# Editing a nanobody against ATP synthase subunit epsilon

The starting design was a 125-residue nanobody modelled against the F0F1 ATP synthase epsilon subunit from Micrococcales. No binder here was made or assayed; all structures and outcomes were computed.

Target: MAAVLNVEVVSRESVVWQGEAKYVRARTAAGDIGVMAGHQPTLALLSEDGELVIDPVDGERKTARLHEGFLTVSNNRVVIAAKSADI

Starting nanobody: QVQLVESGGGVVQPGRSLRLSCAASGSTSNIFVMGWYRQAPGKQRELVASILISTGLTNYADSVKGRFTISRDNSKNTMYLQMNSLKPEDTAVYYCYAYTFYRRSGVRVDLDSYWGQGTQVTVSS

Numbering runs sequentially along each chain, not by an antibody scheme. The nanobody lay across the target's strands, with CDR1, CDR2 and framework side chains covering a hydrophobic patch around target Leu43, Leu45 and Phe70. CDR3 reached target Val10 and Ala81, and formed salt bridges with target Glu8 and Arg12. Each variant was compared with the baseline, the best design up to that point.

## 1. V33F and V107G

The predicted affinity for V33F with V107G was compromised. In CDR1, Phe33 added target Leu45 to valine's contacts with Leu43 and Phe70, while CDR3 position 107 stayed peripheral. CDR2 lost contacts with target Leu43, Leu45 and Thr72, suggesting that the larger ring displaced its neighbours.

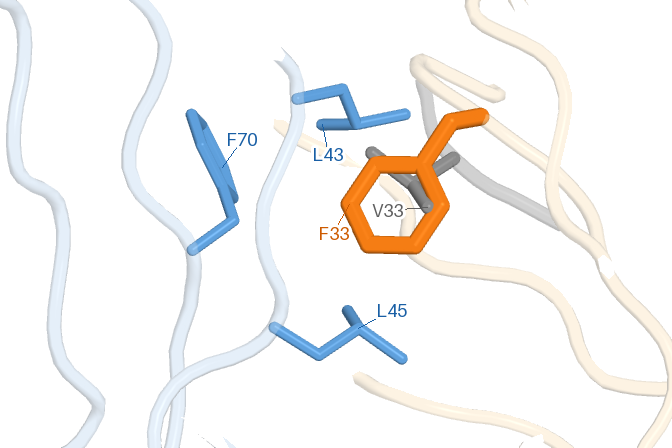
V33F beside target Leu43, Leu45 and Phe70, with the old side chain gray, the new one orange and target residues blue. In every panel, a dashed line is a polar contact in that particular model; the text counts only contacts that most of the models share.

## 2. Y99F and L111I

With Y99F and L111I, both in CDR3, predicted binding improved. Phe99 gave up Leu45 and a hydrogen bond to the Gly69 backbone on the target, but reached Lys83. Ile111 shifted from target Phe70 and Ala81 toward Val10, Ser11 and Arg12, gaining a backbone hydrogen bond to Arg12. Both edits entered the baseline.

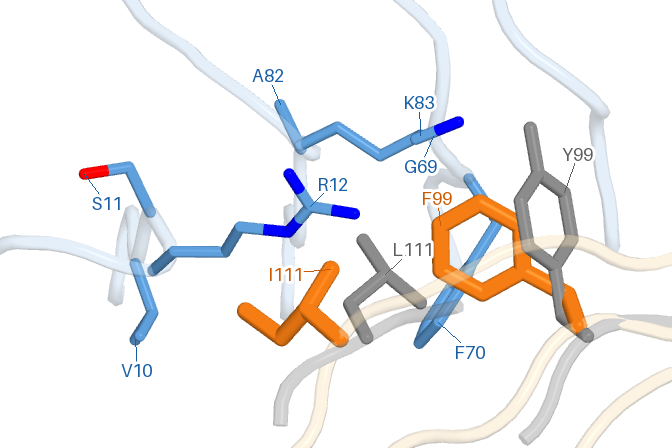
Y99F and L111I among target Val10, Arg12, Phe70 and Lys83.

## 3. V33F and D112R

V33F with D112R was predicted to destabilize the complex greatly, and no reliable pose emerged. Asp112 in CDR3 had paired with target Arg12 and Lys83, so arginine there probably met repulsion. Phe33 may also have crowded the hydrophobic patch.

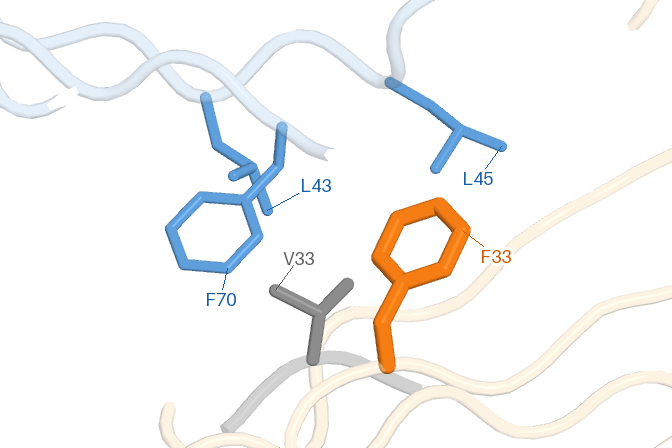
V33F near target Leu43, Leu45 and Phe70.

## 4. L57I and S113L

Predicted affinity for L57I with S113L was severely compromised. In CDR2, Ile57 kept target Pro41 and Thr42 but lost Leu43. In CDR3, Leu113 could not replace serine's hydrogen bond to target Lys83 and only grazed Glu68, a charged setting that probably suited it poorly.

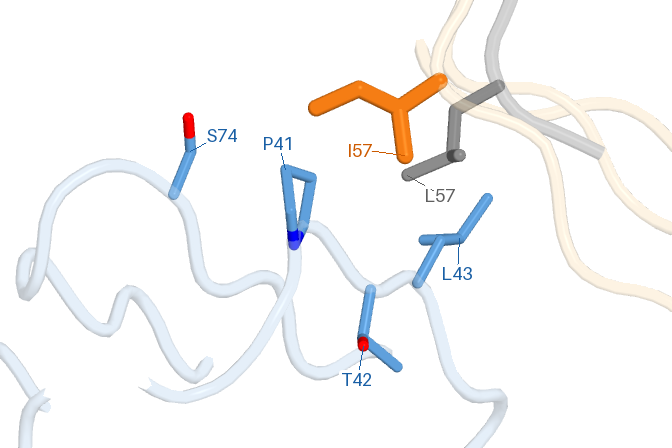
L57I near target Pro41, Thr42 and Leu43.

## 5. L52Y and I111Q

For the L52Y and I111Q variant, binding probably deteriorated sharply. Its placement was too uncertain to read contacts. Tyrosine added bulk where CDR2's Leu52 had met target Thr72, and glutamine brought a polar amide to where Ile111 had touched target Val10 and Ala82. Either could have been responsible.

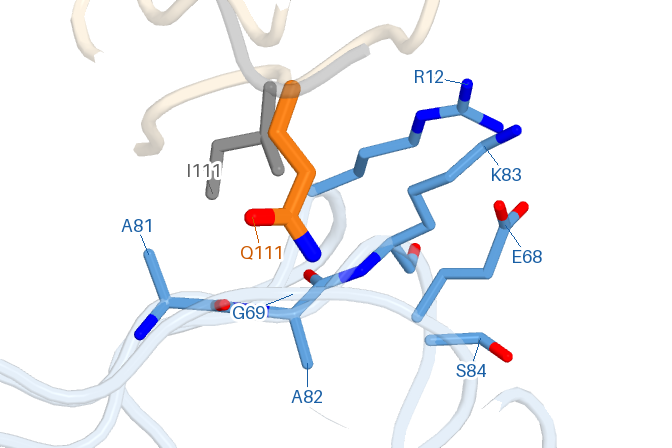
I111Q, overlaid on the baseline pose, near target Arg12, Ala82 and Lys83.

## 6. F99D and I111A

The computed outcome of F99D with I111A was a greatly destabilized complex, without a dependable binding position. Aspartate replaced the ring against target Gly69 and Phe70 with a charge, and alanine removed most of side chain 111. Together they probably stripped away much of CDR3's hydrophobic contact.

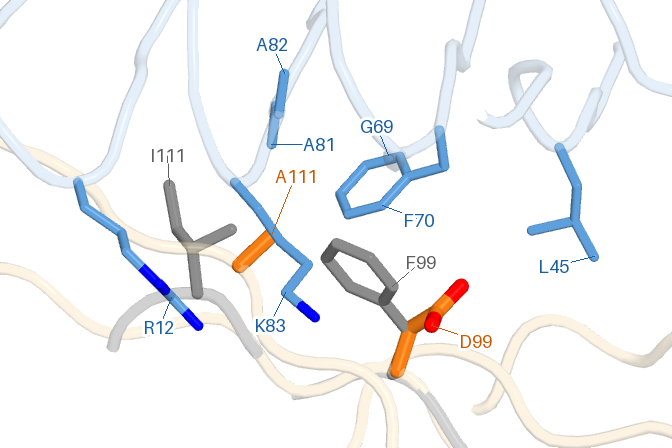
F99D and I111A, overlaid on the baseline pose, near target Arg12, Phe70 and Ala82.

## 7. I111L and S113Q

I111L with S113Q lowered the predicted affinity. Gln113 preserved the hydrogen bond to target Lys83. Leu111 kept its backbone bond to target Arg12 and gained Ala81, but no longer nestled against Val10, Ser11 or Lys83. Framework Tyr37 also left target Leu45, so the cause was hard to locate.

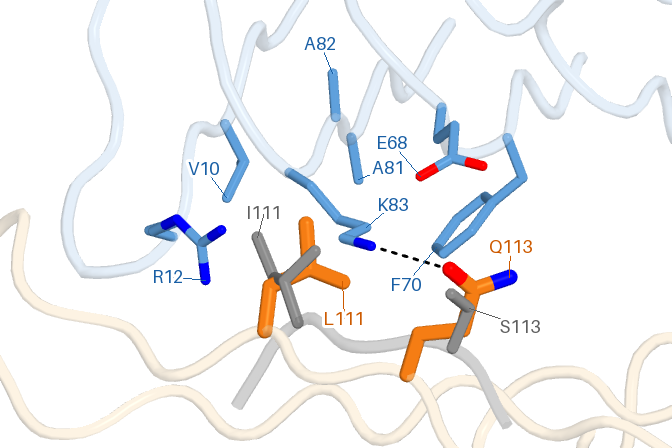
I111L and S113Q near target Arg12, Ala81, Ala82 and Lys83.

## 8. F32G and I111L

With F32G and I111L, binding probably persisted about unchanged, and the baseline stayed. Glycine removed a CDR1 contact with target Phe70, while Leu111 lay against target Ser11, Arg12, Ala81 and Ala82. The ring at 32 appeared dispensable here, and leucine tolerable at 111.

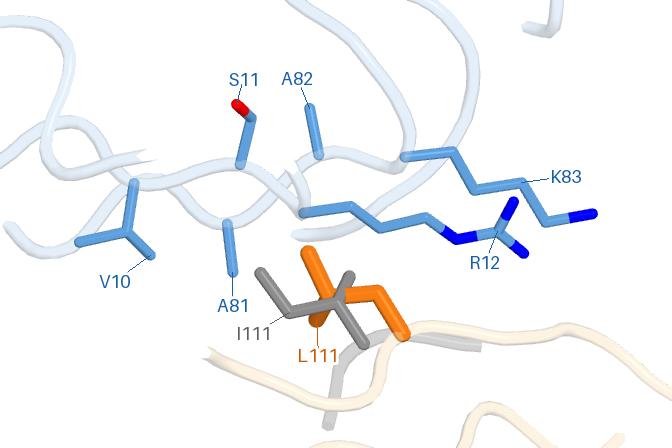
I111L near target Ser11, Arg12, Ala81 and Ala82.

## 9. F32Y and V107I

F32Y with V107I was predicted to stabilize the complex. Tyr32 rested against target Phe70 as phenylalanine had, and Ile107, like valine, made no lasting contact with the target. The contacts did not explain the gain. Both edits were carried forward.

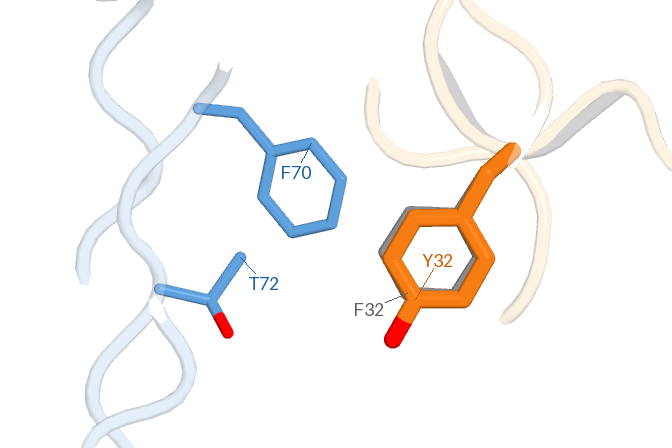
F32Y beside target Phe70 and Thr72.

## 10. N59I and R103L

Predicted affinity for N59I with R103L fell steeply. Ile59 in CDR2 made firmer contact with target Leu43, although neighbouring Leu57 lost it. In CDR3, Leu103 gave up arginine's salt bridge to target Glu8 and its contact with Val10. Losing that charge pair was a plausible cause.

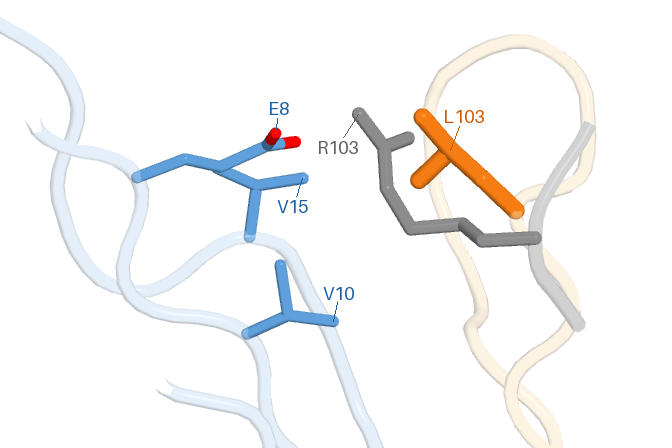
R103L near target Glu8, Val10 and Val15.

## 11. T55S and I107R

For the T55S and I107R variant, modelled binding deteriorated. CDR2 position 55 stayed clear of the target. Arg107 newly touched target Val15 and hydrogen-bonded to its backbone, while the binder's Phe101 lost target Val79. The added bonds did not translate into a better design.

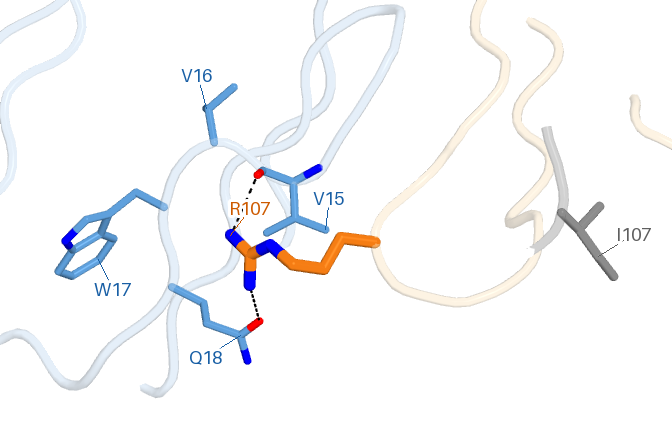
I107R near target Val15 and Gln18, with the earlier binder overlaid on the variant's pose.

## 12. N59S and I111M

N59S with I111M left the predicted complex about as stable, and neither edit was adopted. Ser59 gained a hydrogen bond to the backbone of target Leu43. Met111 retained most of isoleucine's contacts, trading target Lys83 for Ala81, which suggested that a flexible hydrophobic chain also fitted.

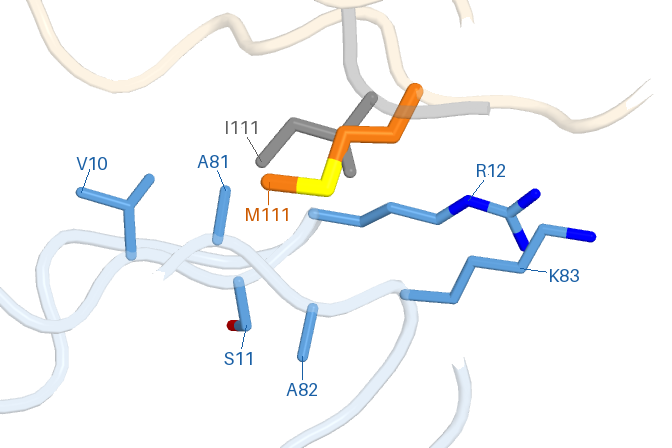
I111M among target Val10, Arg12, Ala81 and Ala82.

## 13. F101Y and S113D

The predicted affinity for F101Y with S113D improved. In CDR3, Tyr101 left target Phe70, Val79 and Ala81 for Val10 and a hydrogen bond to Glu8. Asp113 replaced serine's hydrogen bonds to target Glu68 and Lys83 with a salt bridge to Lys83. The binder's Tyr32 also moved from target Phe70 to hydrogen-bond with Thr72. Better polar pairing may have explained the gain, and both edits joined the baseline.

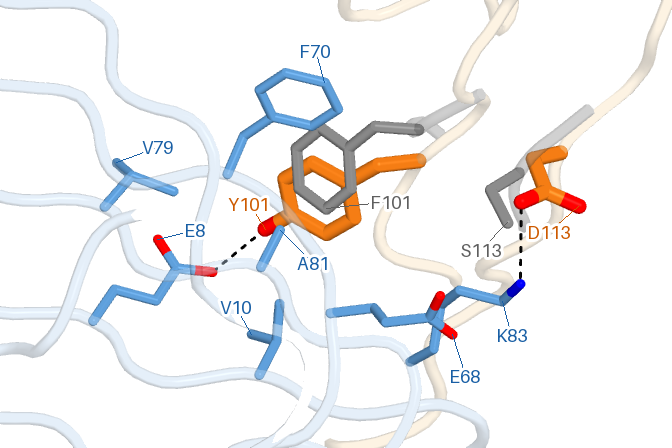
F101Y and S113D near target Glu8, Val10, Glu68 and Lys83.

## 14. S50D and I51D

With S50D and I51D, binding probably deteriorated severely, and no trustworthy pose was found. Both CDR2 residues had only brushed target Leu43. Adjacent negative charges were likely costly beside this hydrophobic patch, and replacing Ile51, usually an inward-facing residue, may have disturbed the nanobody itself.

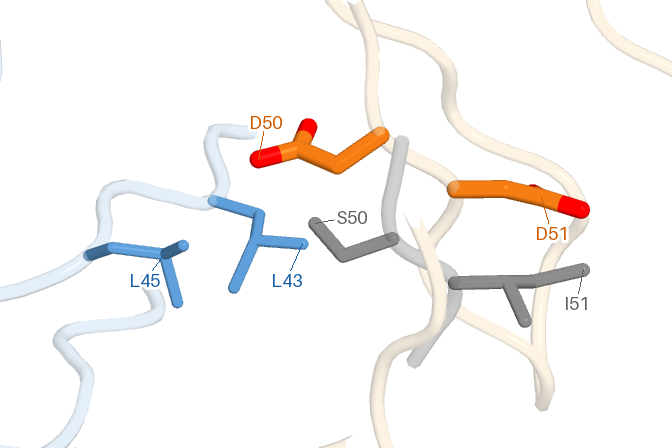
S50D and I51D near target Leu43 and Leu45.

## 15. I111Y and D113E

I111Y with D113E was computed to destabilize the complex greatly. Tyr111 reached target Phe70 but lost Val10, Ser11 and Lys83. The longer Glu113 lost the salt bridge to target Lys83 and approached the like-charged Glu68, suggesting that reach mattered as well as charge.

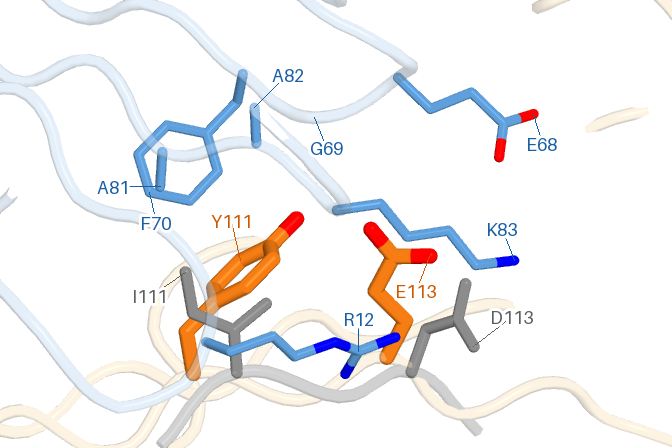
I111Y and D113E near target Arg12, Glu68, Phe70 and Lys83.

## 16. L57D and I111V

Predicted affinity for L57D with I111V was heavily compromised. Asp57 exchanged leucine's contacts with target Pro41, Thr42 and Leu43 for a hydrogen bond to Ser74. The shorter Val111 kept target Arg12 and Ala81 but lost Val10, Ser11 and Lys83. Both edits plausibly thinned the hydrophobic packing.

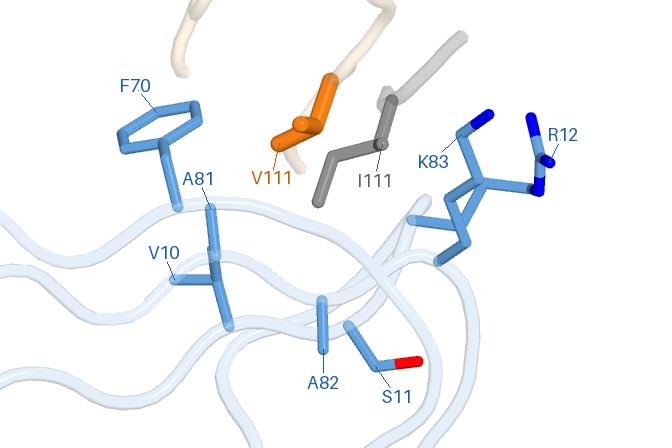
I111V near target Val10, Arg12, Ala81 and Lys83.

## 17. R108E and I111H

For the R108E and I111H variant, expected binding deteriorated sharply. CDR3 position 108 still only skimmed target Glu13, though now with the same charge. His111 hydrogen-bonded to the target backbone at Ser11, Arg12 and Ala82 but lost Val10, Ala81 and Lys83. Polar bonds may have been a poor substitute for that packing.

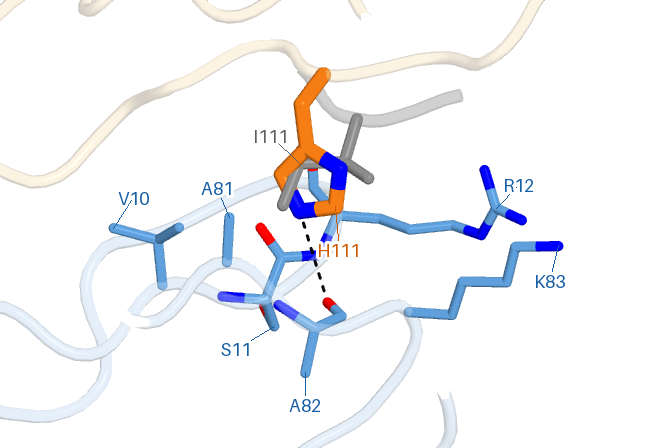
I111H near target Ser11, Arg12 and Ala82.

## 18. I111L and D113S

The predicted outcome of I111L with D113S was a much less stable complex. Ser113 reduced the salt bridge with target Lys83 to a hydrogen bond, Leu111 lost target Val10, Ser11 and Lys83, and the binder's Tyr32 left target Thr72. Leucine's earlier tolerance cast suspicion on the lost charge, without isolating it.

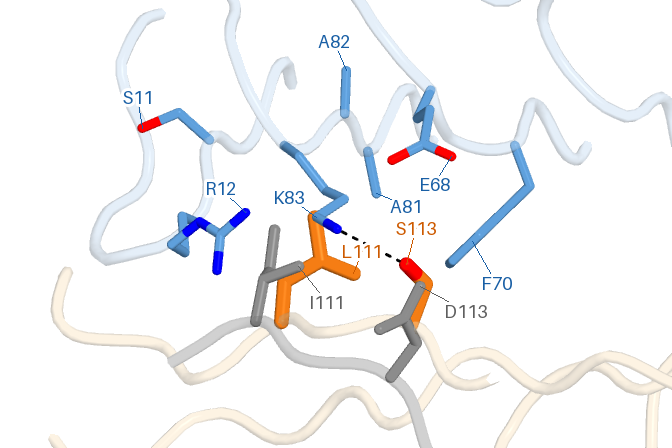
I111L and D113S near target Arg12, Ala81 and Lys83.

## The resulting design

Variant 13 was the best overall, carrying F32Y, Y99F, F101Y, V107I, L111I and S113D. It was predicted to bind far better than the start, with a confidently modelled interface. Because edits came in pairs, their individual contributions remained uncertain.

Final nanobody: QVQLVESGGGVVQPGRSLRLSCAASGSTSNIYVMGWYRQAPGKQRELVASILISTGLTNYADSVKGRFTISRDNSKNTMYLQMNSLKPEDTAVYYCYAFTYYRRSGIRVDIDDYWGQGTQVTVSS

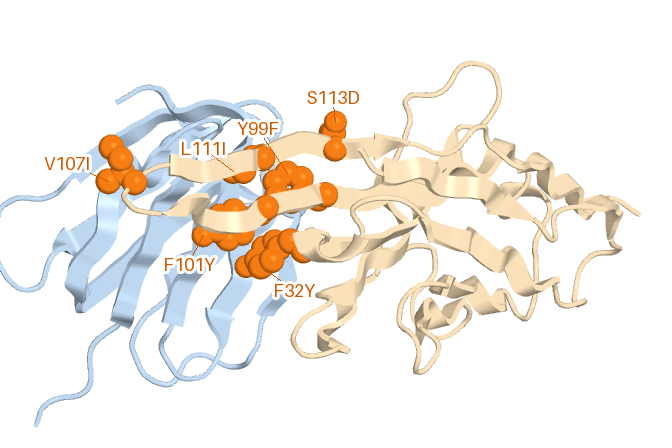
The final complex, with the target pale blue, the binder pale orange and side chains that differ from the start as orange spheres.

## What the predictions favored

The predictions favored hydrophobic cover for target Leu43, Leu45 and Phe70, supplied by binder Val33, Leu47, Leu57, Tyr97 and Phe99. Binder position 111, between target Val10, Arg12 and Ala81, suited a medium-sized hydrophobic chain: isoleucine, with methionine and sometimes leucine tolerated.

Around this core, the favored design matched polar groups, with binder Tyr101 and Arg103 meeting target Glu8, Tyr32 meeting target Thr72, and the short Asp113 meeting target Lys83. Binder residues 107 and 109 added backbone bonds to target Val15 and Glu13.

The predictions disfavored variants with phenylalanine at binder position 33, aspartate beside the hydrophobic patch, charge reversals at 108 or 112, or small, polar or aromatic residues at 111. Extra hydrogen bonds did not make up for lost packing, and variants that gave up the salt bridges to target Glu8 or Lys83 fared much worse.